Researcher: The target is a CXXX repeat peptide modification system protein from Bacillota, or possibly one domain of it: MSNEKVGIVSEQEKDEILNLYERKTALQELFSSLPCLNNDIAEIELIYEKIVADLGKTTVKLEHWWSEKARKYTWKSSANGSWKIDFNTNEIFLIKVE

The starting binder is a nanobody, numbered sequentially along its chain: QVQLQESGGGLVQAGGSLRLSCAASEHNYRILLMGWFRQAPGKEREFVAAILASFPGTYYADSVKGRFTISRDNAKRTQYLQMSSLKPEDTAVYYCAAVARRRYNPELDALLYWGQGTQVTVSS

Backbone model:
């Protein structure tokens, strides 16, 4: 696996995507906490439906952020690689799977 | 290592109101979500409400929707549950919950942390 710095984002841009990842993680943990309850099945379905919908919206926003910033900054890309952000330095790395 | 301290429980008559508070310690942890679960005698613990810390989003069990309101004060690392139109069926130990991770390493797994619980008793 190789790791090349290809860019950097602003602090505001980093906060945007960090908040989206945090939202995703929180919803996943909430989702996992619910199946331990033996509640009314209709009530469980409504809560699950809202969480799944919100996870879907979060995923779309994450994909849009990556797509938008890649176009804005024209980061180097690779067919067998993906981008990763370092939340401490705001640096963007191209990660290639060997 | 996140410690959660509930307060505000007590005895109240049906139709009354209570406000629960929960404060999170350990400033080297970042709170992603805070919420409440409850457990009545002889019953399984059930979800009550949750709020996202850094993004708009609240979630309620149908049994409390319209009667309970969850809110947050991120500067105080505190969440609040305003309970109104209380019913005897709301009698339970209410547990604060938080999803948290280490502040400076977003790749660490987030975990669900629990408070010690606060008793809410609603008399008829």
């Amino acid at each position: 696996m190789s790791n090349e710095k290809v860019g950097i984002v602003s602090e505001q841009e980093k906060d945007e995507i960090l908040n989206l990842y945090e939202r995703k993680t929180a919803l996943q943990e909430l989702f996992s906490s619910l199946p331990c309850l033996n509640n009314d099945i209709a009530e469980i379905e409504l809560i699950y439906e809202k969480i799944v919908a919100d996870l879907g919206k979060t995923t779309v926003k994450l994909e849009h952020w990556w797509s938008e910033k890649a176009r804005k900054y024209t980061w180097k890309s690779s067919a067998n690689g993906s981008w990763k952000i370092d939340f401490n330095t705001n640096e963007i790395f191209l990660i290639k799977v060997e | 290592q996140v410690q959660l301290q509930e307060s505000g429980g007590g005895l109240v008559q049906a139709g009354g109101s209570l406000r629960l508070s929960c404060a999170a310690s350990e400033h080297n942890y970042r709170i992603l979500l805070m919420g409440w679960f409850r457990q009545a005698p002889g019953k399984e613990r059930e979800f009550v409400a949750a709020i996202l810390a850094s993004f708009p989003g609240t979630y309620y069990a149908d049994s409390v929707k319209g009667r309970f309101t969850i809110s947050r004060d991120n500067a105080k690392r505190t969440q609040y549950l305003q309970m109104s139109s209380l019913k005897p069926e709301d009698t339970a130990v209410y547990y604060c919950a938080a999803v948290a991770r280490r502040r400076y390493n977003p790749e660490l797994d987030a975990l669900l942390y629990w408070g010690q619980g606060t008793q809410v008793t609603v008399s008829s």

Modeller: All the structures and binding effects here are computed rather than measured.

Researcher: Does the CDR2 swap Y59N reduce the binder's affinity for the target?

Modeller: Yes, predicted affinity falls sharply. Y59 lies against the target's L27, L30, K50 and I51 and hydrogen-bonds to its D54. With asparagine, no reliable complex emerges. A small amide probably cannot replace a ring that covers hydrophobic side chains while reaching a polar partner. The starting design remains the parent sequence.

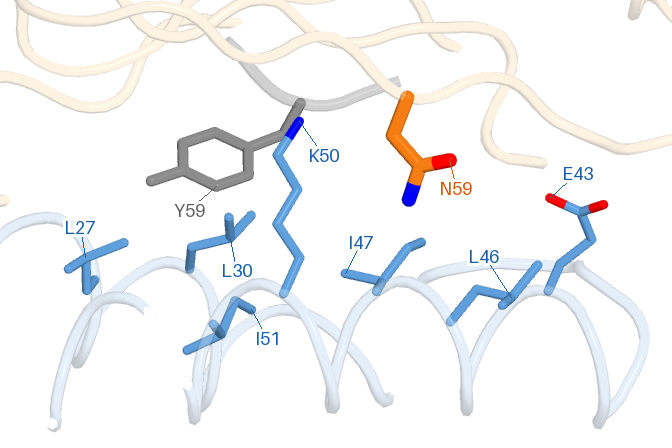
Y59N is shown near the target's L27, L30, K50 and I51, with the old side chain gray, the new one orange and target residues blue. In every panel, a dashed line is a polar contact in that particular model; the text goes by what most predictions agree on, which may be fewer bonds.

Researcher: Do R30K in CDR1, with V99P and P106T in CDR3, reduce binding to the target?

Modeller: Yes, they greatly reduce predicted binding, so the parent stays. R30 forms a salt bridge with the target's E22, V99 rests on its E29, and P106 meets its L18 and F87. The variant has no dependable placement. Adding one proline and removing another could reshape CDR3, but the three effects can't be separated.

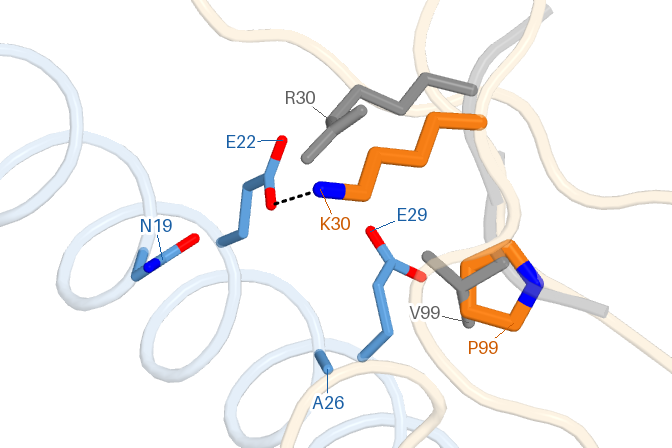
V99P and R30K are shown with the target's N19, E22, A26 and E29.

Researcher: Is binding lost with P106F alone?

Modeller: Yes, modelled binding declines, and the swap is dropped. Phenylalanine lies against the target's N88, giving up proline's contacts with L18 and F87. The compact proline may fit that hydrophobic spot better, or help hold the loop's shape.

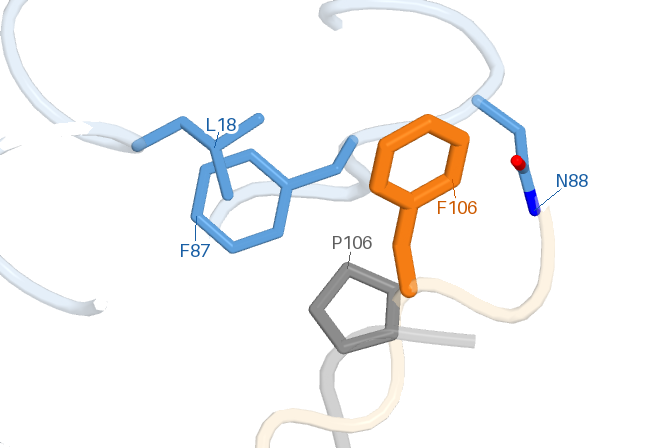
P106F is shown with the target's L18, F87 and N88.

Researcher: Does L112K, in CDR3, reduce affinity?

Modeller: No, predicted affinity increases. Leucine only grazes the target's S33, whereas lysine makes a salt bridge with its E29, and the binder's A110 now settles against E29 too. A long, positive side chain seems well suited to this acidic spot. L112K joins the parent sequence.

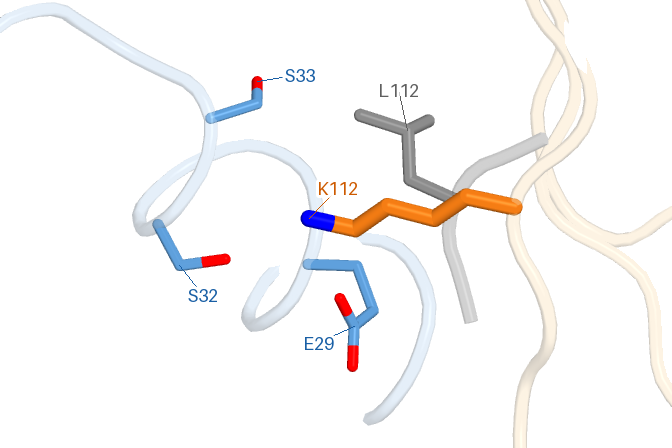
L112K is shown with the target's E29, S32 and S33.

Researcher: Does K112A then reduce binding?

Modeller: Yes, the predicted reduction is large. Alanine has neither the charge nor the reach for the salt bridge, and makes no lasting contact. The binder's A110 also leaves the target's E29, and its L108 leaves the target's L18, suggesting that lysine helps seat this stretch of loop. K112 stays.

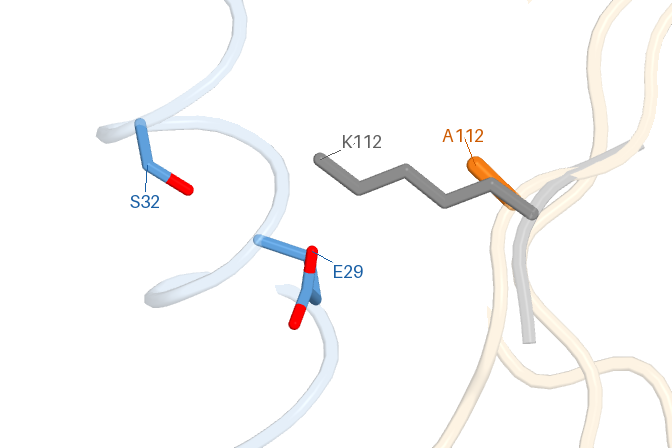
K112A is shown with the target's E29 and S32.

Researcher: Is binding lost with R30Q and L33V, both in CDR1?

Modeller: Yes, computed binding drops steeply, with no convincing arrangement of the two proteins. Glutamine lacks the charge that R30 pairs with the target's E22, and valine is shorter than the leucine resting on the target's A26 and L30. Either change could be responsible, and neither is kept.

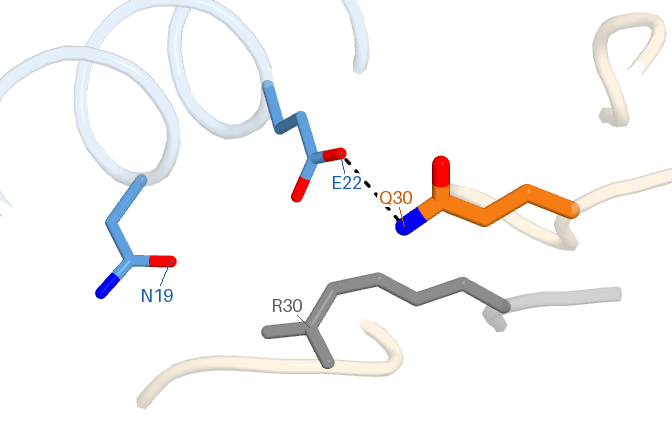
R30Q is shown with the target's N19 and E22.

Researcher: Does pairing R30Q with L32F reduce affinity?

Modeller: Yes, affinity is predicted to decrease greatly, and the parent stands. The binder's L32 fits against the target's E22 and T25, where a ring might be too bulky, but the modelled complex is too uncertain to tell. Both R30Q variants fare poorly, which points toward the missing charge without isolating it.

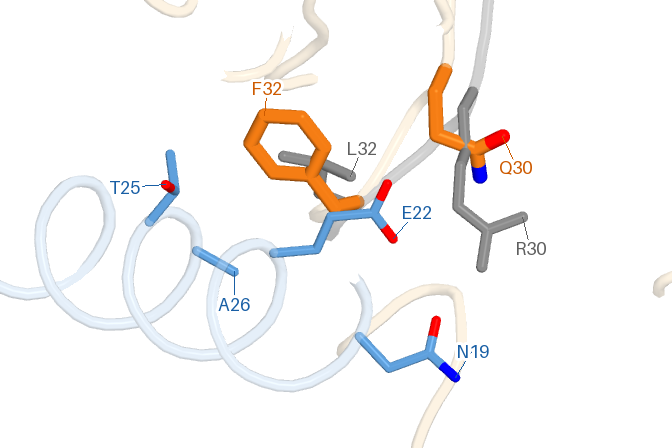
L32F and R30Q are shown with the target's N19, E22, T25 and A26.

Researcher: Do L33K, S54I and A110L, one in each CDR, reduce binding?

Modeller: Yes, they reduce it heavily in the predictions, leaving no trustworthy pose. L33K puts a charge where leucine meets the target's nonpolar A26 and L30, and A110L adds bulk beside its E29. The binder's S54 has no stable contact to lose. The buried charge and the crowding are both plausible causes, and all three swaps are discarded.

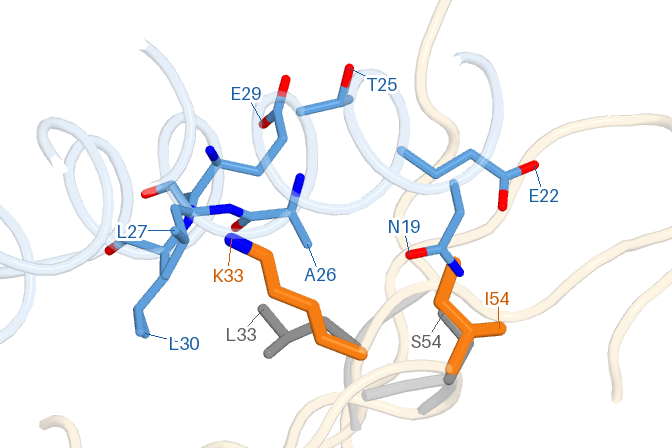
L33K and S54I are shown near the target's A26, L27 and L30, with the variant laid onto the parent's pose.

Researcher: Is binding lost with R30K, V99I and N105S?

Modeller: No, a gain is predicted, and all three enter the parent sequence. K30 keeps the salt bridge to the target's E22, and I99, like valine, rests on its E29. S105 brushes the target's F87 and N88, where asparagine had no regular partner.

Elsewhere in CDR3, R101 gains packing against the target's L18 and E22, and the backbone of Y104 hydrogen-bonds to its N88, while L108 lets go of L18 and F87. No single swap can take the credit. Since lysine is tolerated at position 30 here, the proline swaps look the likelier trouble in round two.

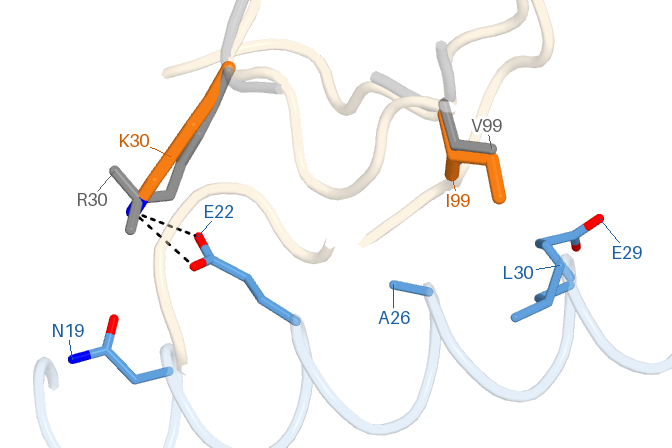
R30K and V99I are shown with the target's N19, E22, A26, E29 and L30.

Researcher: Do F55Y, A110L and K112N reduce affinity?

Modeller: Yes, expected affinity falls a long way, and no clear binding position is found. F55Y adds a hydroxyl to a CDR2 ring lying on the target's R23. A110L enlarges a residue against its E29, and K112N removes the charge paired with that glutamate. Round five makes the lost lysine a suspect, though the others may contribute. The parent is unchanged.

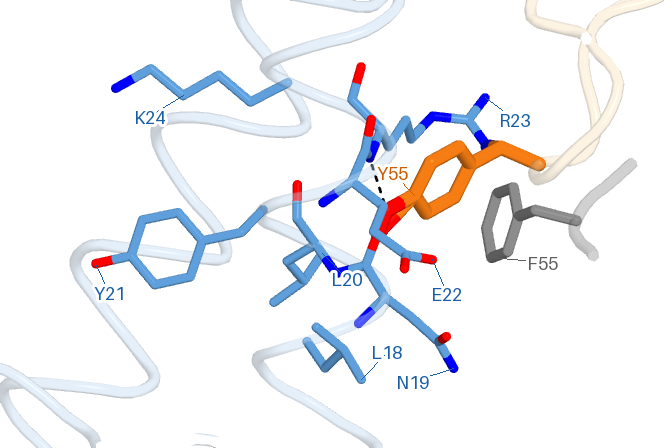
F55Y is shown with the target's residues L18 through K24.

Researcher: Do the CDR3 swaps L108V and A110G reduce binding?

Modeller: No, they increase predicted binding, and both carry forward. V108 retains leucine's contacts with the target's Y21, E22 and T25 and adds F87. G110 only skims the target's T25 and E29, where alanine pressed on E29, and the binder's K112 gains a hydrogen bond to the target's S32. Smaller residues may let the loop sit more snugly on this helix, although their separate contributions are unknown.

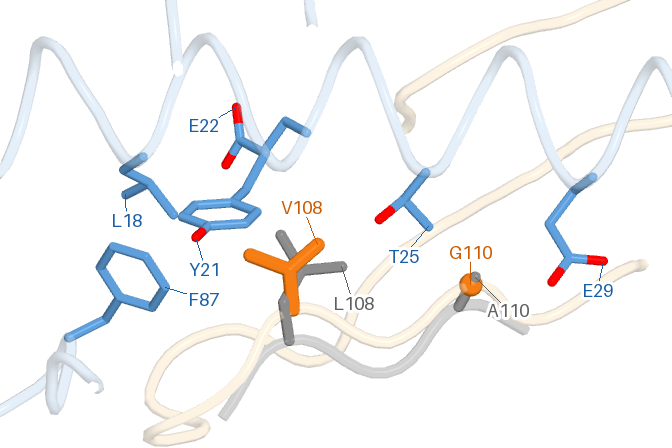
L108V and A110G are shown with the target's L18, Y21, E22, T25, E29 and F87.

Researcher: Is binding lost with G110M?

Modeller: Yes, modelled binding declines sharply. Methionine lands on the target's S33, L34 and L37, away from glycine's place by T25 and E29. The binder's F55 picks up the target's E22, but framework residues F37 and D62 lose the target's S33 and E43, respectively. The backbone hydrogen bond from the binder's P106 to the target's F87 goes too. A large side chain appears to disturb the fit despite making contacts of its own, so glycine stays.

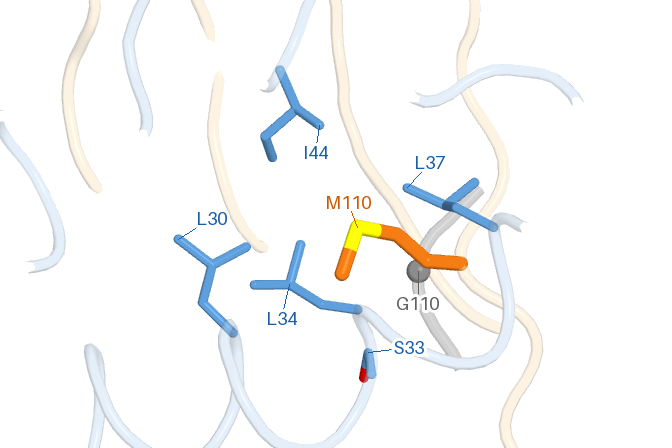
G110M is shown near the target's S33, L34 and L37, with the old binder laid onto the new pose.

Researcher: Does G57A, in CDR2, reduce affinity?

Modeller: No, predicted affinity seems steady. Neither glycine nor alanine holds a contact with the target, so the extra methyl probably matters little. The binder's L52 gains packing against the target's R23 without an evident benefit, and the parent keeps G57.

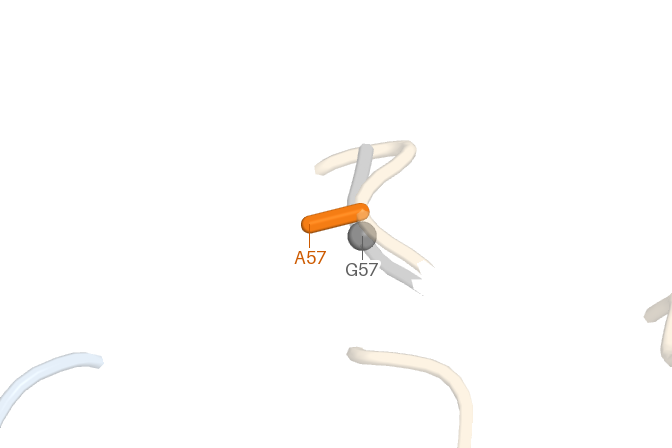
G57A is shown with no target residue close enough to be drawn.

Researcher: Do Y59D and K112Y reduce binding?

Modeller: Yes, computed binding is far weaker, and the binder has no credible placement. Aspartate replaces Y59's ring with a negative charge beside the target's hydrophobic patch and acidic D54. Tyrosine at 112 cannot reproduce lysine's salt bridge to the target's E29. Both positions have already proved sensitive to single swaps, so both may contribute. Neither swap is adopted.

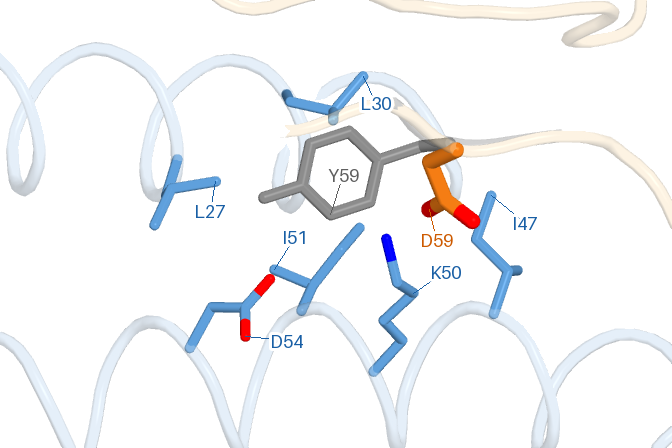
Y59D is shown near the target's L27, L30, I51 and D54, with the variant laid onto the parent's pose.

Researcher: Is binding lost with R101Q and K112L?

Modeller: Yes, predicted binding falls markedly, and the binder takes a different pose. R101 lies against the target's L18 and forms a salt bridge with its E22, whereas Q101 merely grazes E29. L112 ends up on the target's D40 and I44, abandoning E29 and S32. Removing both positive charges probably costs CDR3 its anchors on the helix. The parent keeps both.

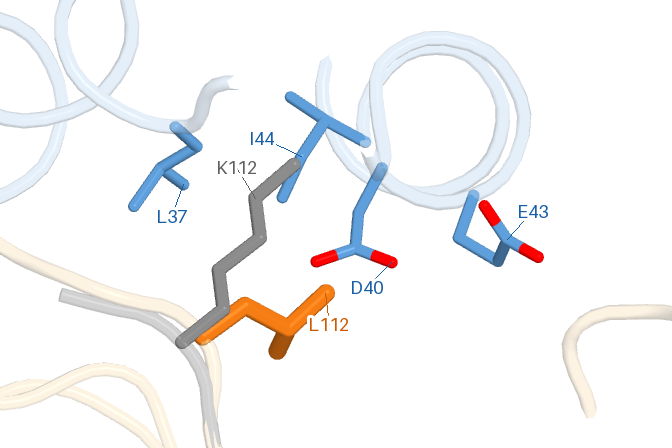
K112L is shown with the target's L37, D40, E43 and I44, with the old binder laid onto the new pose.

Researcher: Do F55G and G57A together reduce affinity?

Modeller: No, affinity is predicted to stay about level. Glycine gives up F55's packing on the target's N19 and R23. A57 lightly touches the target's R23 and D54, and the binder's L52 moves against R23. Those contacts may compensate, or the ring may contribute little. The parent stays as it is.

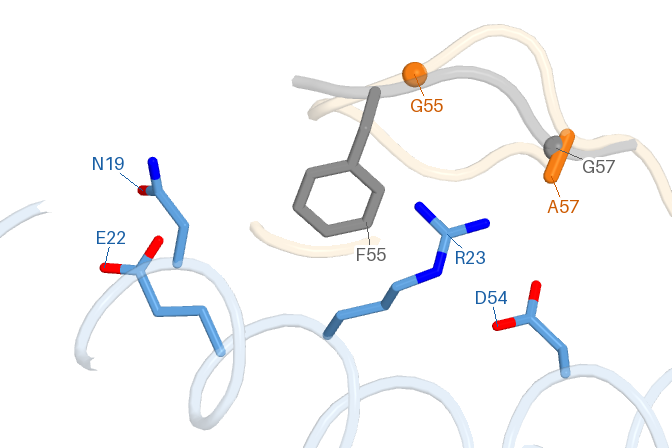
F55G and G57A are shown with the target's N19, E22, R23 and D54.

Researcher: Does D109T, in CDR3, reduce binding?

Modeller: No, modelled binding holds. Aspartate and threonine each make only glancing contact with the target's T25, so the charge seems to matter little here. The swap is not taken up.

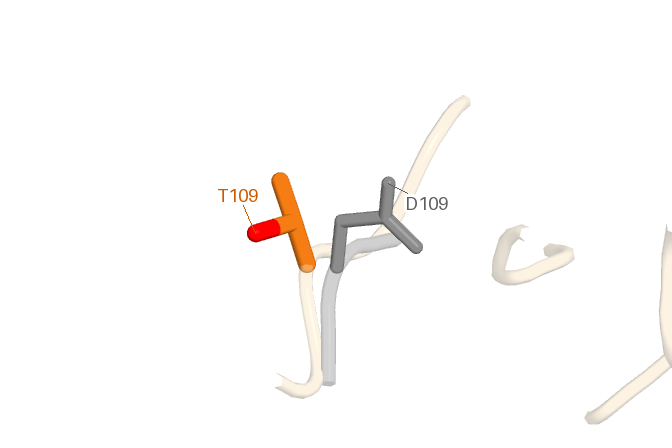
D109T is shown with no target residue close enough to be drawn.

Researcher: Which design comes out best overall?

Modeller: The parent sequence from round eleven, carrying R30K, V99I, N105S, L108V, A110G and L112K. It is predicted to bind far better than the starting design, with a confidently modelled interface.

Its sequence is: QVQLQESGGGLVQAGGSLRLSCAASEHNYKILLMGWFRQAPGKEREFVAAILASFPGTYYADSVKGRFTISRDNAKRTQYLQMSSLKPEDTAVYYCAAIARRRYSPEVDGLKYWGQGTQVTVSS

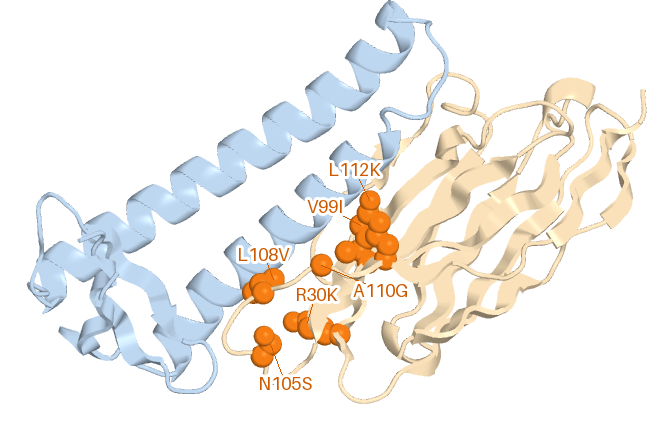
The whole final complex is shown with the target pale blue, the binder pale orange and the side chains that differ from the start as orange spheres.

Researcher: What does this target want from a binder?

Modeller: The predictions favor positive side chains facing two glutamates on one target helix. The binder's K112 pairs with E29, the best-supported case, while its R101 and a lysine or arginine at 30 pair with E22. They also favor tyrosine at binder position 59, covering the target's L27, L30 and I51 and reaching D54. Around it, the binder's L33, A50 and F47 add nonpolar packing on the target's L30, though none is tested alone.

In CDR3, the favored residues are compact: proline at 106 and valine at 108 by the target's F87, and glycine or alanine at 110. Binder positions 57 and 109, and perhaps 55, look more forgiving. The predictions argue against removing the positive charges, replacing Y59 with a small polar residue, or putting bulky side chains at 106 or 110.